# Recognizing a bacterial adhesin with a minibinder

The surface in question is a set of beta strands and their adjoining loops, where hydrophobic side chains lie among polar and charged ones. It belongs to an adhesin from Gammaproteobacteria, possibly a single domain of that protein, and a 69-residue minibinder is designed to cover it. All structures and binding outcomes here are computational predictions, not experimental measurements.

Target sequence: MRMIFTFIFLLPALALADTTTYLCNYGSYSDQEGNHKVKNKFELNFIVDKDTSKSYLLGNNGSSEVKLFESSDQLAFIEITATGNLMTTAIDSKFNSVHSRNSIMFGEMLPSQYYGKCEVK

Starting binder: QYISDVEIIKKGNIEYITAPILNNPRAPRIVERYIEKLKELEKKGLKEVEVLKFDDQTAIIKVKNLQSQ

Predicted complex (target, then binder):
């Protein structure tokens, strides 16, 4: 007769995820040529994990870590890409938002600043 | 779906290049110029180029490198 050892992981059932999601929608943008309407909505999804003190921007094929700077009346998310492009997102106390893109794409300058609002989920 | 910057996934001699458009009409023009450059290399037999997606949000380009094959 063979004794079988069952390995049982007992995890705390009361562990709570402490995350906050900011869902931002942008309806217009500006660049070096002026102000423009966004014809289809442009949406960004930020996740703040307070347990790890890390923040993420969700993408189609995964997430990118972003740096959060937080005060009582404002938030800023900072992303620097592997090629050195800089994207920033500011959210004010009324949940108005600016998403700024300092980017070069295929060797060509493509700057923009998007305007919209966020909501907490 | 969102991407923050150009992403390149390599599988052997094939590259999948994804570019953010994000409803910015200047972005399609930049992508089109890039595709034109790739098609010049295709005419020389150096690459094969296929546009898999090109909408308001993203462009996806498949590039097969023929030089070492």
């Amino acid at each position: 007769m063979r004794m079988i050892f069952t390995f049982i992981f007992l995890l705390p059932a009361l562990a709570l995820a402490d995350t906050t999601t900011y869902l931002c929608n942008y309806g217009s943008y500006s660049d070096q040529e002026g102000n423009h309407k966004v014809k289809n909505k442009f949406e960004l999804n930020f996740i703040v994990d307070k347990d790890t003190s890390k923040s993420y921007l969700l993408g189609n094929n995964g997430s990118s870590e972003v740096k959060l700077f937080e005060s009582s009346d404002q938030l800023a998310f900072i992303e620097i890409t592997a090629t050195g492009n800089l994207m920033t997102t500011a959210i004010d106390s009324k949940f108005n938002s600016v998403h700024s893109r300092n980017s070069i794409m295929f060797g060509e300058m493509l700057p923009s600043q998007y305007y919209g609002k966020c909501e907490v989920k | 779906q969102y991407i923050s910057d150009v992403e390149i996934i390599k599988k052997g001699n094939i590259e999948y290049i994804t570019a953010p458009i994000l409803n910015n009409p200047r972005a399609p023009r930049i992508v089109e110029r890039y595709i034109e450059k790739l098609k010049e290399l295709e005419k020389k037999g150096l690459k094969e180029v296929e546009v898999l997606k090109f909408d308001d949000q993203t462009a996806i380009i498949k590039v097969k490198n023929l030089q070492s094959q």

Each step mutates the incumbent, the best design so far, and is judged against it.

## Step 1: A19W

A19W is expected to reduce affinity sharply. Binder A19, in the second strand, rests against target F106. With tryptophan there, the complex cannot be modelled reliably, so the new contacts are unknown. The space beside F106 may be too tight for an indole ring.

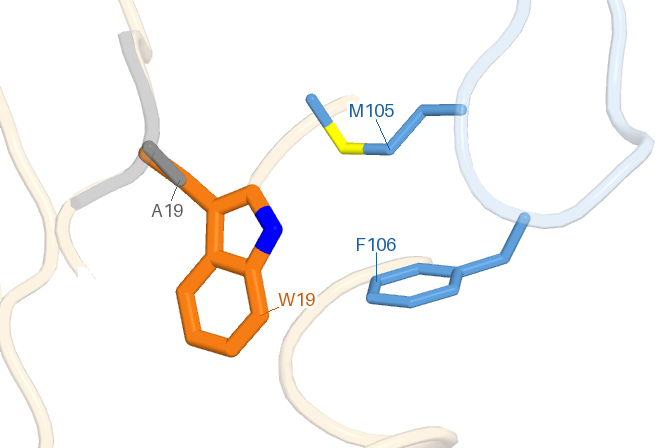
A19W beside target M105 and F106, with the old side chain gray, the new one orange and target residues blue. Dashes in these pictures mark polar contacts in a single prediction; the text goes by what most predictions agree on, which may be fewer bonds.

## Step 2: P25Y

With P25Y, the modelled interaction gets much stronger. The proline, in the binder's first helix, lies against target Y29. Tyrosine instead contacts target H36 and hydrogen-bonds to the backbone of K37, while its own backbone bonds to Y29. Proline lacks an amide hydrogen, so freeing the backbone may matter as well as adding the ring. This variant becomes the incumbent.

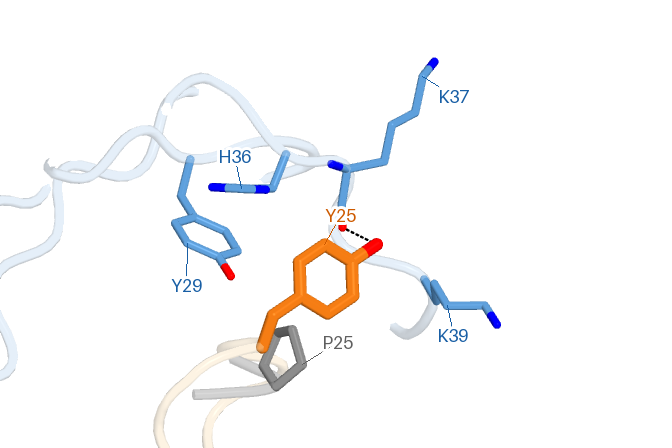
P25Y with target Y29, H36, K37 and K39.

## Step 3: Y2K

Y2K makes the modelled interaction much weaker. In the binder's N-terminal loop, Y2 nestles against target F42, L44 and L57, hydrogen-bonds to R101 and pairs backbones with N60. Lysine gives up all of this and only grazes target S64. Small gains elsewhere do not compensate, probably because a flexible, charged chain is a poor substitute for a ring on this hydrophobic patch.

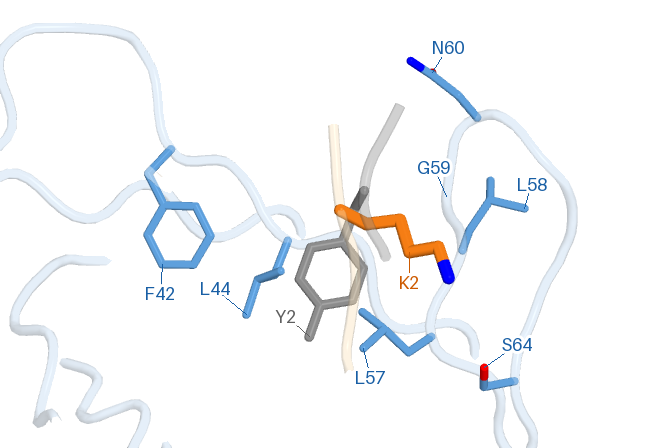
Y2K with target F42, L44, L57, N60 and S64.

## Step 4: R33K

A large loss of affinity is predicted for R33K. Binder R33, in the first helix, forms a salt bridge with target E108, and so does lysine, so the contacts do not explain the result. Arginine's longer reach and broader charged group may suit the site better.

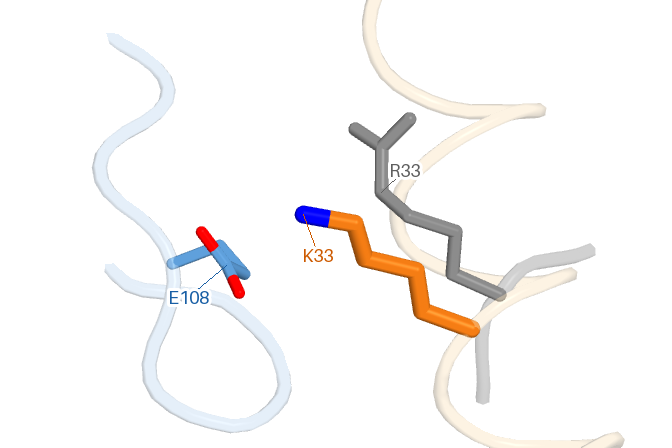
R33K opposite target E108.

## Step 5: L22M and Y34D

Together, L22M and Y34D are expected to reduce affinity greatly. Binder loop residue L22 touches target F42 and R101, with its backbone hydrogen-bonded to Y114, while helical Y34 leans on target F106. The double mutant yields no dependable binding arrangement. Losing leucine's branched shape or putting a charge beside F106 could be responsible, but the two effects cannot be separated.

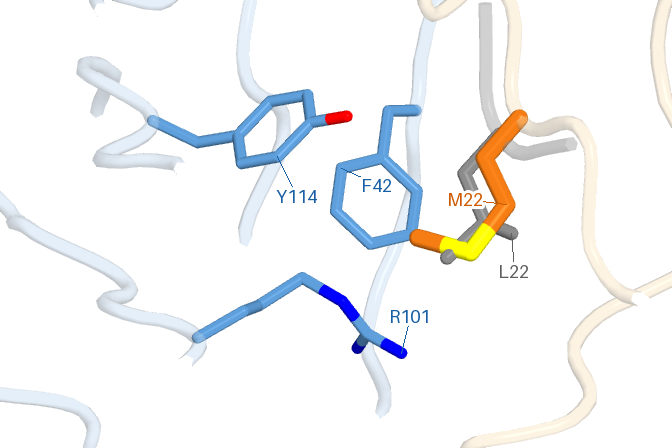
L22M with target F42, R101 and Y114.

## Step 6: Y2R

The modelled interaction gets far weaker with Y2R. Arginine merely brushes target L58, G59 and N60, abandoning tyrosine's hydrogen bonds and its seat on F42, L44 and L57. As with lysine, length seems no replacement for an aromatic face, and the positive charge may also sit badly near target R101.

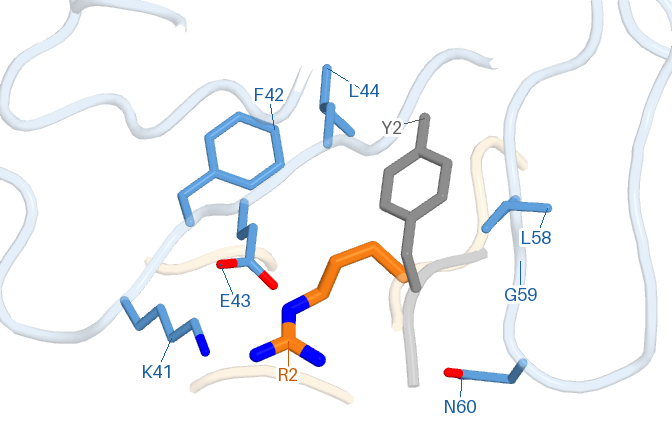
Y2R with target F42, L44, L58, G59 and N60.

## Step 7: S4T and L22D

Combining S4T with L22D is expected to reduce affinity substantially. In the N-terminal loop, threonine keeps serine's hydrogen bond to target E79 and adds contact with M87, but loses the backbone bond to R101. Aspartate forms a salt bridge with target R101, at the expense of leucine's packing and the backbone bond to Y114. Binder Y2 also lets go of target L57 and R101. Neither mutation can be blamed alone, but the new salt bridge does not offset the losses.

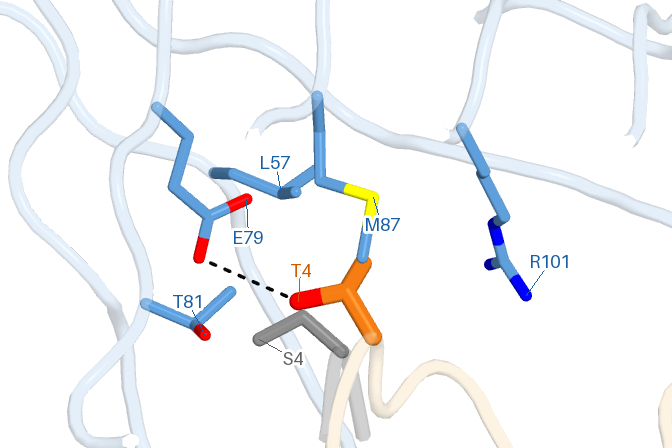
S4T with target L57, E79, T81, M87 and R101.

## Step 8: N23S

N23S leaves predicted affinity essentially unchanged. Binder N23, in the loop before the first helix, touches target V38 and N40, whereas serine reaches only V38. The contact with N40 appears dispensable. The incumbent keeps asparagine.

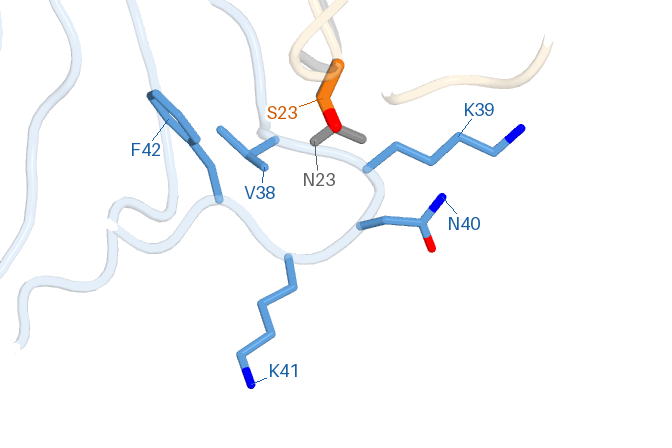
N23S with target V38, K39 and N40.

## Step 9: Y34H

The modelled interaction is about as strong with Y34H as without it. Histidine lies against target F106 just as tyrosine does, suggesting that a smaller, more polar ring suffices here. With no clear gain, tyrosine stays.

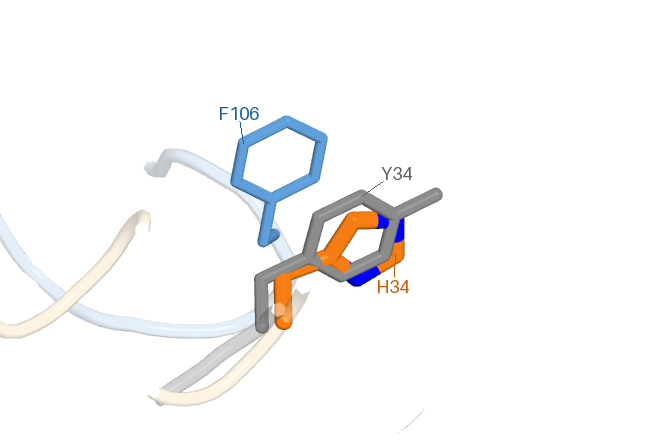
Y34H beside target F106.

## Step 10: V6S

V6S is expected to reduce affinity. Valine, in the binder's N-terminal loop, touches both target M105 and F106, but serine retains only F106. A small polar side chain probably covers this hydrophobic pair less well, and a new contact between binder Y2 and target G59 does not make up for it.

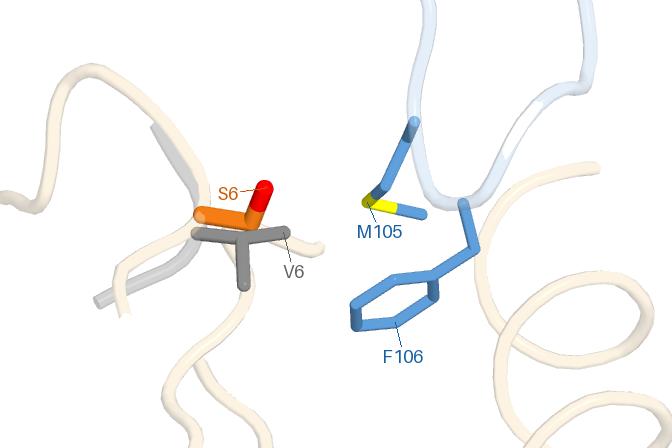
V6S with target M105 and F106.

## Step 11: S4Y

S4Y weakens the modelled interaction considerably. Tyrosine keeps the backbone bond to target R101 but trades serine's hydrogen bond with E79 for contact with L44 and L57. Meanwhile binder Y2 loses target L57, and binder L22 loses R101. The new ring seems to compete for a patch that Y2 already occupies.

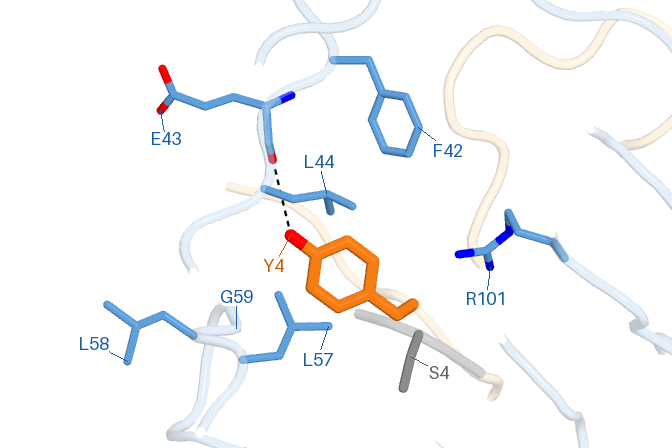
S4Y with target F42, L44, L57 and R101.

## Step 12: I17K and P20I

A steep fall in affinity is expected from I17K with P20I. Both positions are in the binder's second strand, where I17 contacts target F106 and P20 contacts M105. No trustworthy complex emerges for the variant. A charge at this hydrophobic site, the loss of proline's rigid shape, or both may be the cause.

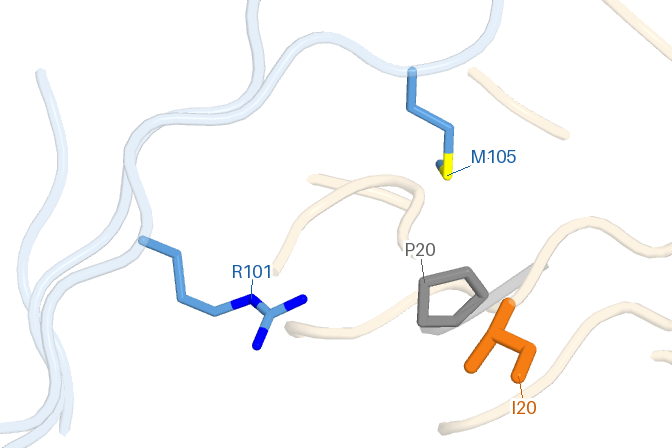
P20I, laid onto the earlier design's pose, with target R101 and M105.

## Step 13: N23G

N23G is expected to enhance affinity. Glycine gives up asparagine's contacts with target V38 and N40 and forms a backbone-to-backbone hydrogen bond with K39. Binder A27 also regains a contact with target L110 seen in the starting design. Since serine makes no difference here, the benefit may come from glycine's particular backbone freedom. This variant is the new incumbent.

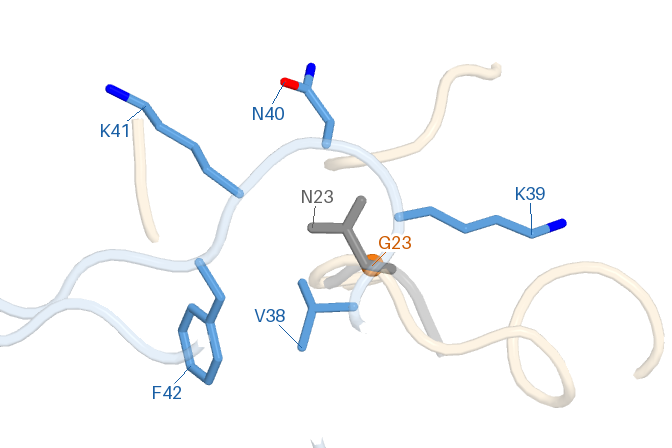
N23G with target V38, K39 and N40.

## Step 14: L22F

With L22F, the modelled interaction becomes much weaker. Phenylalanine still meets target F42, but leucine's contact with R101 and the backbone bond to Y114 disappear. Hydrophobicity alone is apparently not enough, and the larger, flat ring may hold the loop out of place.

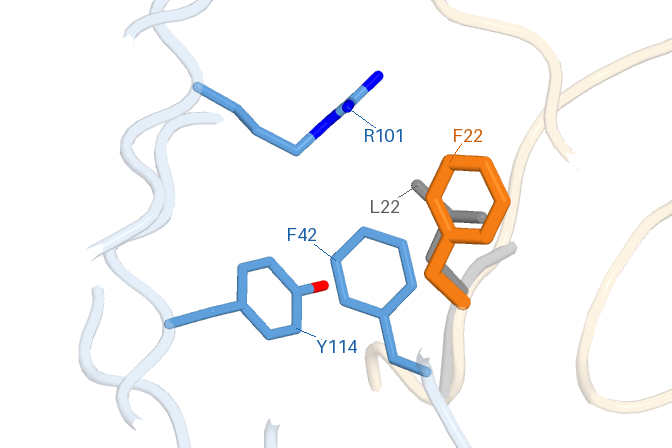
L22F with target F42, R101 and Y114.

## Step 15: V6M

V6M is expected to reduce affinity by a wide margin. Like serine, methionine keeps target F106 and loses M105, although it is hydrophobic. This points to valine's compact, branched shape as the feature that engages both. The contacts do not show why the predicted penalty is larger for methionine.

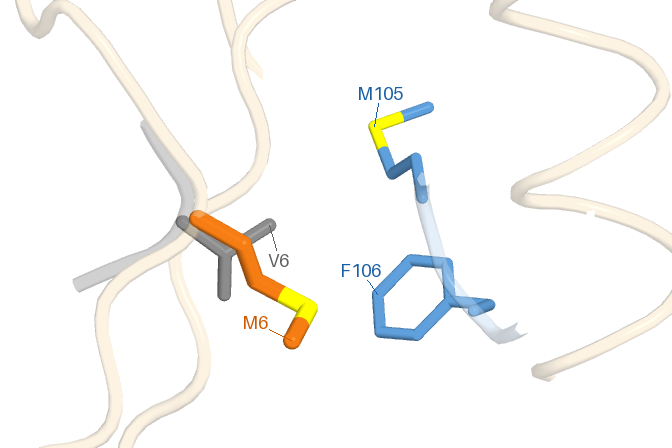
V6M with target M105 and F106.

## Step 16: Y25K and P28K

The modelled interaction gets stronger with Y25K and P28K, both in the first helix. In the incumbent, Y25 touches target Y29 and H36 and hydrogen-bonds to E33. Lysine sheds these contacts but keeps the backbone bond to Y29. Position 28 has no lasting target contact before or after. Elsewhere, binder L22 gains contact with target Y114, and binder R26 with L110.

Removing a proline may steady the helix, and added positive charge may suit nearby target D31 and E33, but neither mutation can be credited alone. Both are carried forward.

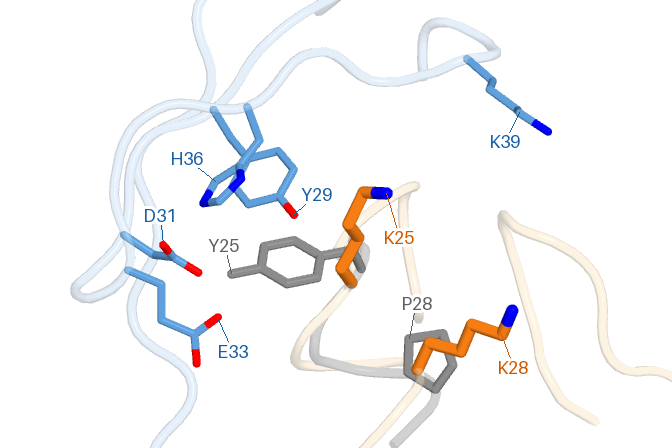
Y25K and P28K with target Y29, D31, E33 and H36.

## The final design

The best design overall carries N23G, P25K and P28K relative to the start. Its interface is modelled with confidence, and its predicted affinity is much higher than the starting binder's.

Final binder: QYISDVEIIKKGNIEYITAPILGNKRAKRIVERYIEKLKELEKKGLKEVEVLKFDDQTAIIKVKNLQSQ

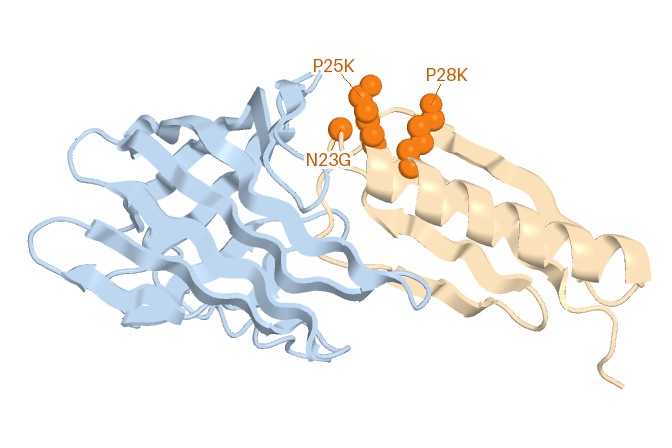
The final complex, with the target pale blue, the binder pale orange and side chains that differ from the start as orange spheres.

## What this target wants

The predictions favor close fit at the hydrophobic patches. Binder position 2 calls for a ring such as tyrosine's against target F42, L44 and L57, and position 22 for leucine between F42, R101 and Y114. Around target M105 and F106, they favor compact valine at 6, small alanine at 19 and either tyrosine or histidine at 34. Binder I17, P20 and I30 complete that patch, though none is tested alone.

Among polar contacts, the models prefer serine at binder position 4, facing target E79, and arginine at 33, facing E108. The room for predicted improvement lies at the start of the first helix and in the loop before it: glycine at 23, a non-proline residue at 25 whose backbone can bond to target Y29, and lysine at 28 when paired with lysine at 25.

The predictions argue against long positive side chains at binder position 2, bulky rings at 4, 19 and 22, and serine or methionine at 6. Even seemingly conservative swaps, such as lysine for arginine at 33, can carry a large predicted cost.